# Designing an antibody against a Clavibacter DUF1905 protein

The target was a DUF1905 domain-containing protein from Clavibacter, possibly a single domain of it: MDDDLPLDFTAPLEVWEARREFMTSVTVPVELGGMLQELGEAGRRGFGSVPVRVRVGLTTWRTSVFPKGDGTWMLPVKRAVRDAQALEVGGPVHVHLEPLG

The starting binder was an antibody Fv: VH: EVQLVESGGGLVQPGGSLRLSCAASGFTFSNNRMTWVRQAPGKGLEWVSVIYSNGDTYYADSVKGRFTISRHNSKNTLFLQMNSLRAEDTAVYYCARFDDTGSIDVWGQGTTVTVSS VL: DIQMTQSPSSLSASVGDRVTITCRASQSIETRLNWYQQKPGKAPKLLIFAADLLGTGAPSRFSGSGSGTDFTLTISSLQPEDFATYYCQQNYNAEGITFGQGTKLEIK

A model of the two together, with the target as the first chain:
């Protein structure tokens, strides 16, 4: 049951690749990484990406998380979410993550 | 600066063999999944094969058993050994890189393989 | 294999038009869908990944949407440089990556 998992975390908002300054992400911590790794079937499904439902404050959306190779995962945070929740680069983002696959 | 350069294409008779090479530069080659994608004249894109960082390989059904993808990480080189070639294998073959999102973000210029009597 | 069917196979549109191209998967691929642009004689270029995330260097007039089996690429205001063929590609499983057959966009 997903409500038995520690699906909440806080991480700083980071710029995702310098050439895409309008795109940002947060790092999903290693404590959730093992479950995400299993859902990605050791990189076979979606090249290891995992579809998720995400909640930050009052904003909920669907996206994918991508493995970073060190047991942590990257969660994209689009401009619309940044604007809706007044997120700042370098600031904390409080995330509820629900894997969908 | 990131660059993929294919070589080894040419004219070959049906049933023949060719080995394609792809020289990579400007990134840490051993960290990326690498792939071959082909495009027959006037046709769409067709995925051929992928090799993961750990050496695991996967193939399209159309080439399984005839083609072998491999990599030499210390020389930054990707290979495609193509055996038992058929006329329908005629295409431009692109060497390409998967990024960490599972998308193909870098493509070579392609090398042309023509299988004809 | 998961078959990807694009619609239409070709279309003509005027500069400034809003253009949509669709891609349908033969089974659910969740959001594991990429879009590529290819101009004649060139290698493809990534536009959209994970159904709706803009690829590096892609103009913001391009957007993607969809999940499950039905996906759309939208160009909000067509530019002359958008004359190209567009491909969707699923990467649901490593064992069966497939592309759509392509949509050729011609500018009137």
């Amino acid at each position: 049951m997903d409500d038995d998992l520690p699906l909440d975390f806080t991480a700083p908002l980071e710029v995702w690749e310098a050439r895409r300054e309008f795109m940002t992400s947060v790092t999903v911590p290693v404590e959730l990484g093992g479950m995400l790794q299993e859902l990605g079937e050791a990189g076979r499904r979606g090249f290891g990406s995992v579809p998720v439902r995400v909640r930050v404050g009052l904003t909920t959306w669907r996206t994918s998380v991508f493995p970073k190779g060190d047991g942590t995962w990257m969660l994209p945070v689009k401009r619309a979410v940044r604007d809706a929740q007044a997120l700042e680069v370098g600031g904390p983002v409080h995330v509820h993550l629900e894997p969908l696959g | 600066e990131v660059q993929l350069v294919e070589s080894g294409g040419g004219l070959v008779q049906p049933g023949g063999s060719l080995r394609l090479s792809c020289a990579a530069s400007g990134f840490t080659f051993s960290n990326n999944r690498m792939t071959w994608v082909r495009q027959a004249p006037g046709k769409g894109l067709e995925w051929v094969s992928v090799i993961y960082s750990n050496g695991d390989t996967y193939y399209a059904d159309s080439v399984k058993g005839r083609f072998t993808i491999s990599r030499h990480n210390s020389k930054n080189t990707l290979f495609l050994q193509m055996n038992s070639l058929r006329a329908e294998d005629t295409a431009v073959y692109y060497c390409a890189r998967f990024d960490d999102t599972g998308s193909i973000d870098v493509w070579g210029q392609g090398t042309t393989v023509t299988v004809s009597s | 294999d998961i078959q990807m069917t694009q619609s239409p196979s070709s279309l003509s549109a005027s500069v400034g038009d809003r253009v949509t191209i669709t891609c349908r998967a033969s089974q659910s691929i969740e959001t594991r869908l990429n879009w590529y642009q290819q101009k004649p004689g060139k290698a493809p270029k990534l536009l959209i990944f994970a159904a709706d995330l803009l690829g590096t260097g892609a103009p913001s007039r391009f957007s993607g949407s969809g999940s499950g089996t039905d996906f759309t690429l939208t160009i909000s205001s067509l530019q002359p440089e958008d004359f190209a063929t567009y491909y969707c590609q699923q990467n649901y499983n490593a064992e069966g990556i497939t592309f759509g057959q392509g949509t050729k966009l011609e500018i009137k």

The site centred on a target loop containing Arg44, Arg45, Gly46 and Phe47, with neighbouring strands bearing Pro51, Phe66 and Pro76. Numbering runs sequentially along each chain, without an antibody numbering scheme. All structures and binding effects here were computed, and none was measured. Each variant was made from, and compared with, the best design so far, called the working design.

## Light-chain Arg32Ala

Light-chain Arg32 lay against target Arg45 and Gly46 and hydrogen-bonded to target Ser49. With alanine there, predicted binding dropped. No reliable pose emerged, but the arginine's contacts probably outweighed any repulsion from target Arg45.

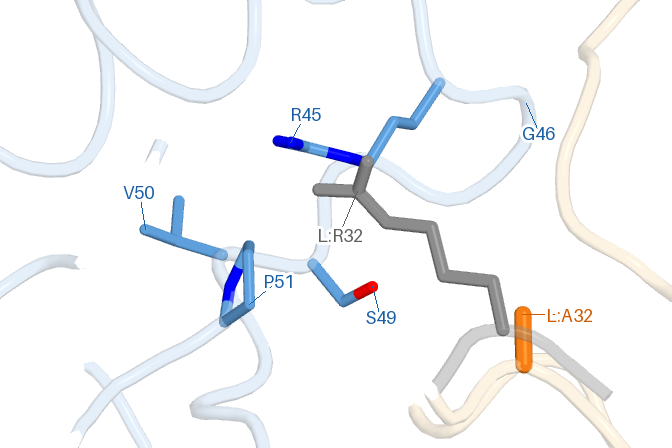
Light-chain Arg32Ala near target Arg45, Gly46 and Ser49, with the old side chain gray, the new one orange and target residues blue. Dashes in these pictures mark polar contacts in a single prediction; the text follows the consensus of the predictions, so the two can differ.

## Light-chain Tyr92Thr

Light-chain Tyr92 rested on target Arg45 and shared a backbone hydrogen bond with target Gly46. The threonine variant was predicted to be about on par with the working design and was not kept. Threonine only grazed Arg45, and contacts elsewhere were both gained and lost. The ring seemed dispensable.

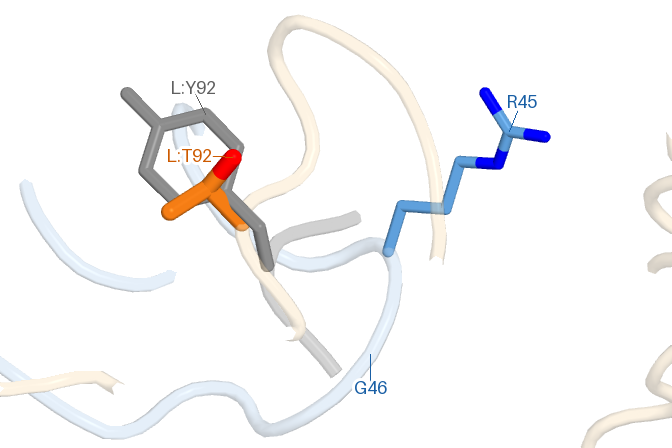
Light-chain Tyr92Thr near target Arg45 and Gly46.

## Light-chain Leu53Glu

Light-chain Leu53 nestled against target Met23, Pro76 and Lys78. Glutamate appeared to impair modelled binding severely. The pose was uncertain, but a charge plausibly suited this largely nonpolar patch poorly, despite the nearby lysine.

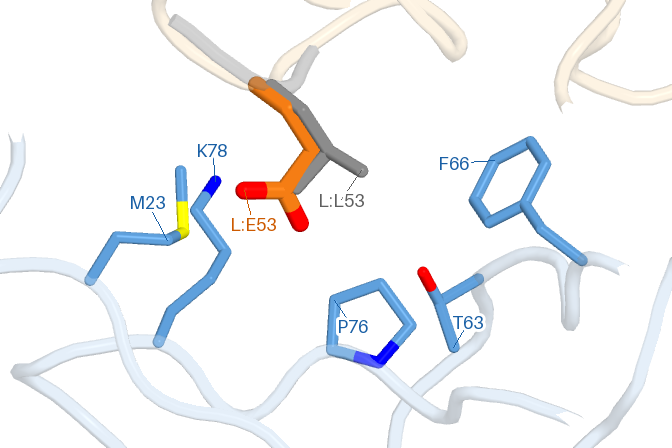
Light-chain Leu53Glu, overlaid on its parent's pose, near target Met23, Pro76 and Lys78.

## Light-chain Thr56Asp

Light-chain Thr56 touched target Arg19 and Arg20, hydrogen-bonding to the latter. Once aspartate was introduced, the antibody became a weaker predicted binder. No dependable pose explained why, although nearby arginines evidently did not guarantee that an acid would help.

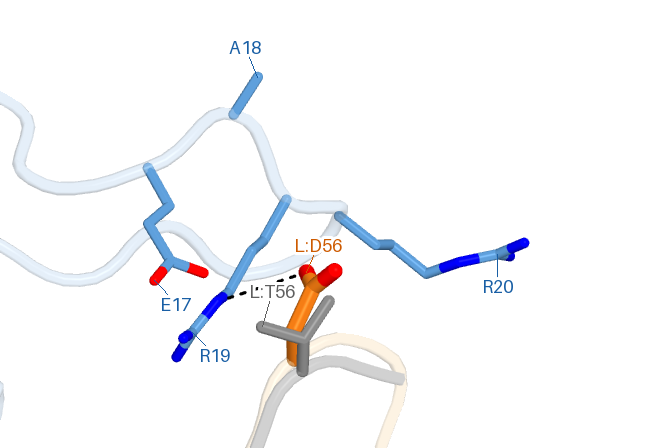
Light-chain Thr56Asp near target Glu17, Arg19 and Arg20.

## Light-chain Asn91Glu

Light-chain Asn91 lay against target Phe47 and made a backbone hydrogen bond with target Gly46. In silico, glutamate lowered affinity. The complex could not be placed confidently, but a longer, charged side chain may have fitted badly beside the ring.

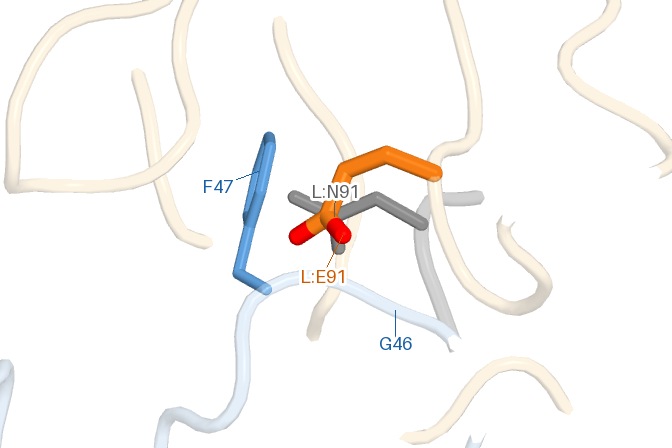
Light-chain Asn91Glu near target Gly46 and Phe47.

## Light-chain Asn91Gly

The same asparagine, beside target Gly46 and Phe47, was next replaced by glycine. Predicted affinity decreased sharply, again without a reliable pose. Glycine can still form backbone hydrogen bonds, so the two variants together suggested that asparagine's size and polarity mattered.

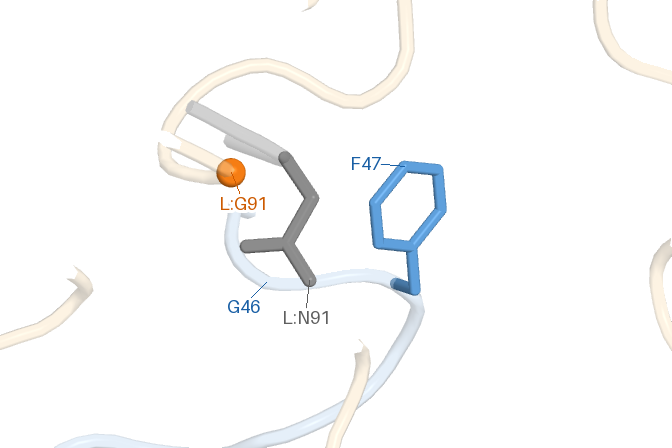
Light-chain Asn91Gly near target Gly46 and Phe47.

## Heavy-chain Arg33Lys and Phe98Ile

Heavy-chain Arg33 and Phe98 both touched target Phe47, and Arg33 also hydrogen-bonded to its backbone. With lysine and isoleucine in their places, predicted binding rose, and this variant became the working design.

The new residues kept those interactions. Heavy-chain Val50 now reached target Phe47 too, and light-chain Leu53 met target Phe66. Slimmer side chains may have let Phe47 settle better, though neither edit could be credited alone.

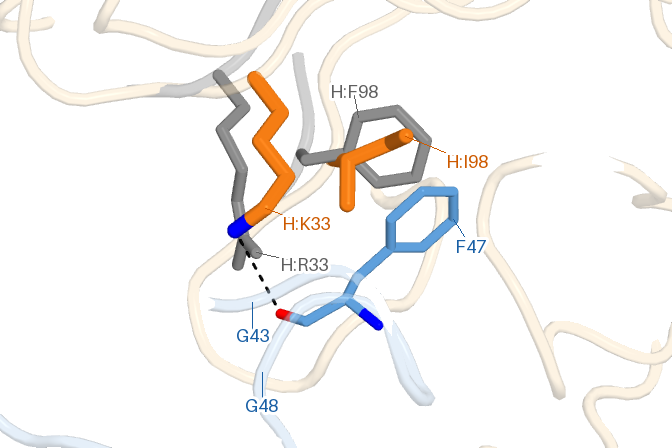
Heavy-chain Arg33Lys and Phe98Ile near target Phe47.

## Light-chain Ile97Val

Light-chain Ile97 also bordered target Phe47. The valine variant was predicted to be a better binder and was carried forward. Valine kept the contact, light-chain Ala94 joined it, and light-chain Tyr92 gained a hydrogen bond to target Arg45. Removing one methyl group probably let the target loop sit more snugly.

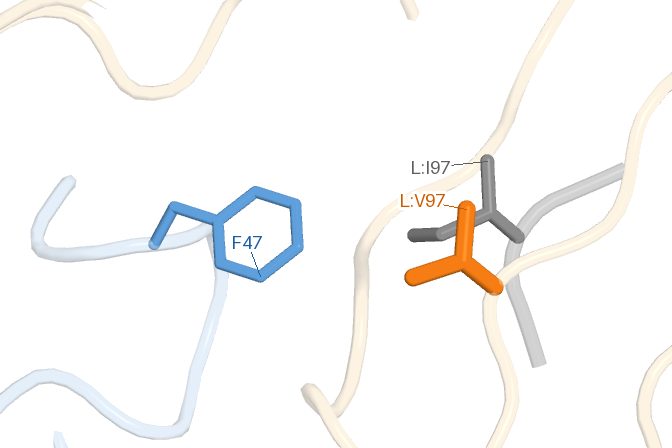
Light-chain Ile97Val near target Phe47.

## Heavy-chain Lys33Gly and light-chain Leu53Met

Heavy-chain Lys33 held target Phe47 by its ring and backbone, while light-chain Leu53 rested on target Phe66 and Pro76. Glycine and methionine together appeared to impair modelled binding greatly, leaving no trustworthy pose. Losing the lysine's hydrogen bond was a plausible cause, but the methionine might also have contributed.

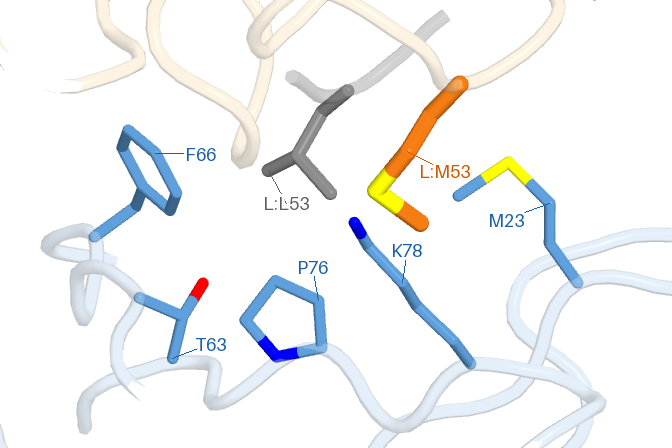
Light-chain Leu53Met near target Phe66 and Pro76.

## Heavy-chain Gly102Ser and light-chain Leu54Arg

Heavy-chain Gly102 just brushed target Gly46 and Phe47, and the backbone of light-chain Leu54 hydrogen-bonded to target Arg19. With serine and arginine introduced, the antibody became a much weaker predicted binder. Serine might have crowded the loop, or arginine repelled Arg19. The pose was unresolved, and the two effects could not be separated.

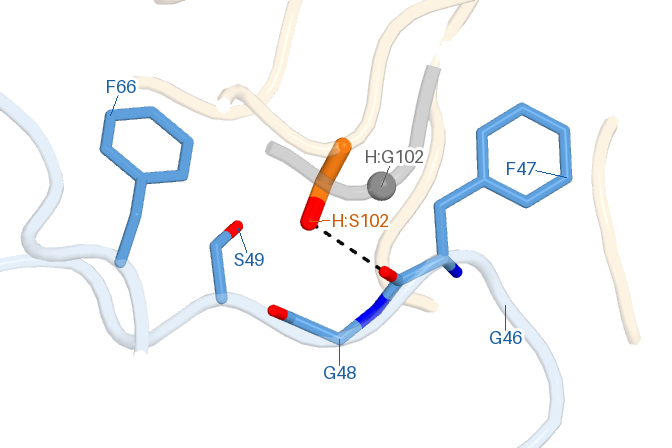
Heavy-chain Gly102Ser near target Gly46 and Phe47.

## Light-chain Tyr92Asn

Light-chain Tyr92 now lay against target Arg45 and hydrogen-bonded to it and to the backbone of target Gly46. In silico, asparagine raised affinity, and the edit joined the working design.

Asn92 retained only the hydrogen bond to Arg45, while light-chain Thr56 gained one to target Glu17 and others were lost elsewhere. These contacts did not clearly explain the gain. As with threonine, a smaller polar residue seemed sufficient here.

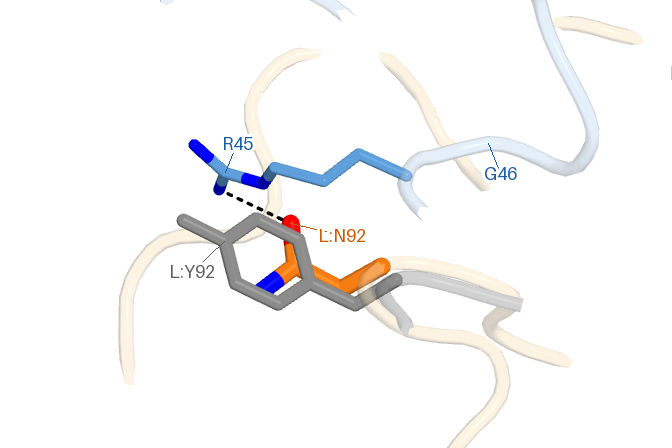
Light-chain Tyr92Asn near target Arg45 and Gly46.

## Heavy-chain Tyr52His and light-chain Glu95Ser

Heavy-chain Tyr52 covered target Gly43 and Phe47 and hydrogen-bonded to the Gly43 backbone. Light-chain Glu95 formed a salt bridge with target Arg44. With histidine and serine substituted, predicted affinity decreased steeply.

The pose shifted. His52 met target Arg44 instead, Ser95 scarcely reached target Arg45, and light-chain Arg32 lost its hold on target Arg45 and Gly46. The pair apparently unseated the loop, though neither edit was tested alone.

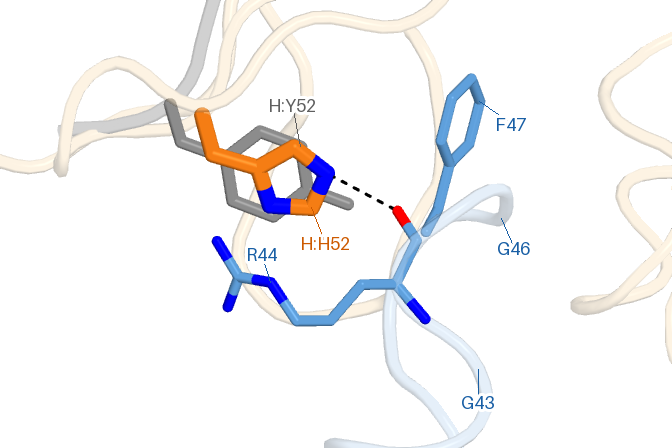
Heavy-chain Tyr52His near target Gly43, Arg44 and Phe47.

## Heavy-chain Ile98Asp

Heavy-chain Ile98 lined the pocket around target Phe47. With aspartate there, predicted binding fell heavily. No firm pose was found, but phenylalanine and isoleucine had both served here, suggesting that the pocket needed a nonpolar wall and resisted a buried charge.

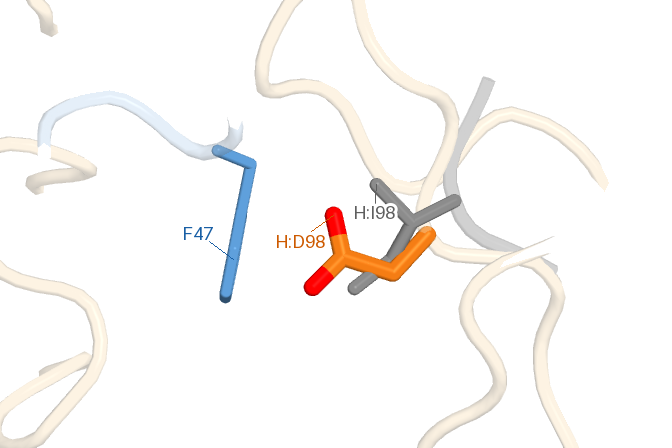
Heavy-chain Ile98Asp, overlaid on its parent's pose, near target Phe47.

## Light-chain Glu95Asp

Light-chain Glu95, the salt-bridge partner of target Arg44, was shortened to aspartate. The variant was predicted to bind about as well as the working design and was not adopted. Asp95 made no lasting target contact, so the bridge seemed to contribute little. Its loss alone was therefore unlikely to explain the earlier result with Glu95Ser.

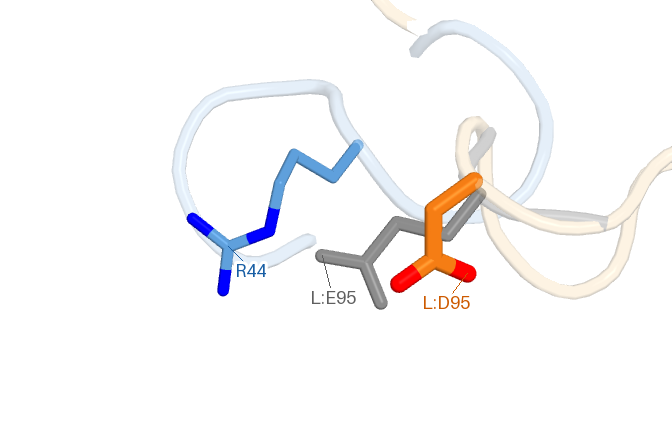
Light-chain Glu95Asp near target Arg44.

## Heavy-chain Val50Ile

Heavy-chain Val50 sat against target Phe47. Isoleucine appeared to impair modelled binding markedly. It still touched the ring, but light-chain Asn93 and Glu95 lost their bonds to target Arg44. Since similar losses had been tolerated with Glu95Asp, crowding by the extra methyl group was the likelier cause.

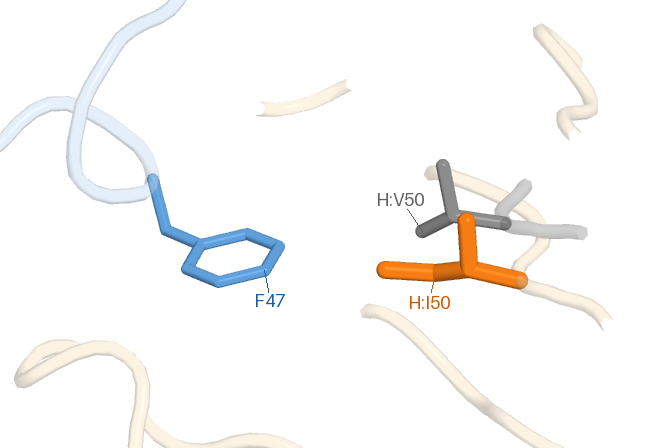
Heavy-chain Val50Ile near target Phe47.

## Light-chain Glu30Phe and Thr31Gln

Light-chain Glu30 touched target Pro51 and formed a salt bridge with target Arg62, while light-chain Thr31 hydrogen-bonded to target Ser64. Once phenylalanine and glutamine were introduced, the antibody became a tighter predicted binder, and both edits were kept.

Phe30 spread across target Pro51, Leu100 and Gly101. Gln31 lay along target Arg62 and Thr63, hydrogen-bonding to the Thr63 backbone. Broader nonpolar contact and a longer polar reach probably outweighed the lost bonds, although each edit's share remained unknown.

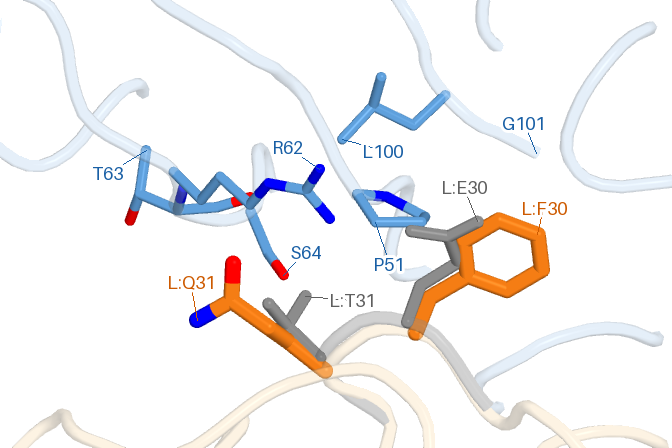
Light-chain Glu30Phe and Thr31Gln near target Pro51, Arg62, Thr63, Leu100 and Gly101.

## The final design

The best design overall carried heavy-chain Arg33Lys and Phe98Ile with light-chain Glu30Phe, Thr31Gln, Tyr92Asn and Ile97Val. It was predicted to bind far better than the start, through a confidently modelled interface.

Its sequence was: VH: EVQLVESGGGLVQPGGSLRLSCAASGFTFSNNKMTWVRQAPGKGLEWVSVIYSNGDTYYADSVKGRFTISRHNSKNTLFLQMNSLRAEDTAVYYCARIDDTGSIDVWGQGTTVTVSS VL: DIQMTQSPSSLSASVGDRVTITCRASQSIFQRLNWYQQKPGKAPKLLIFAADLLGTGAPSRFSGSGSGTDFTLTISSLQPEDFATYYCQQNNNAEGVTFGQGTKLEIK

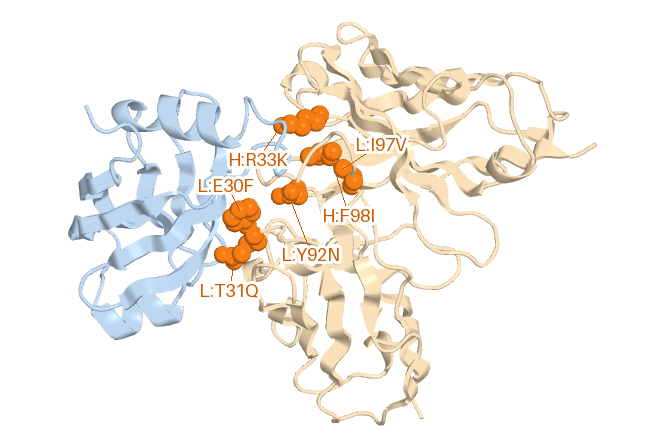
The final complex, with the target pale blue, the binder pale orange and side chains that differ from the start as orange spheres.

## What this target wants from a binder

Above all, the predictions favored a closely fitted pocket for target Phe47. Heavy-chain Val50 and Ile98 and light-chain Val97 supplied nonpolar walls, where a single methyl group could matter. Heavy-chain Lys33 and Tyr52 and light-chain Asn91 combined contact with the ring and hydrogen bonds to the target loop's backbone.

Around that pocket, the predictions favored light-chain Arg32 against target Arg45 and Gly46, a small amide at light-chain 92, and leucine at light-chain 53 over target Phe66 and Pro76. They also favored an aromatic ring at light-chain 30, by target Pro51 and Leu100, paired with glutamine at 31.

They disfavored extra bulk at heavy-chain 50, stripping the side chain from light-chain 32 or 91, and acids at heavy-chain 98 or light-chain 53, 56 and 91. Although the site was rich in arginine, close fit and hydrogen bonding appeared to count for more than added negative charge.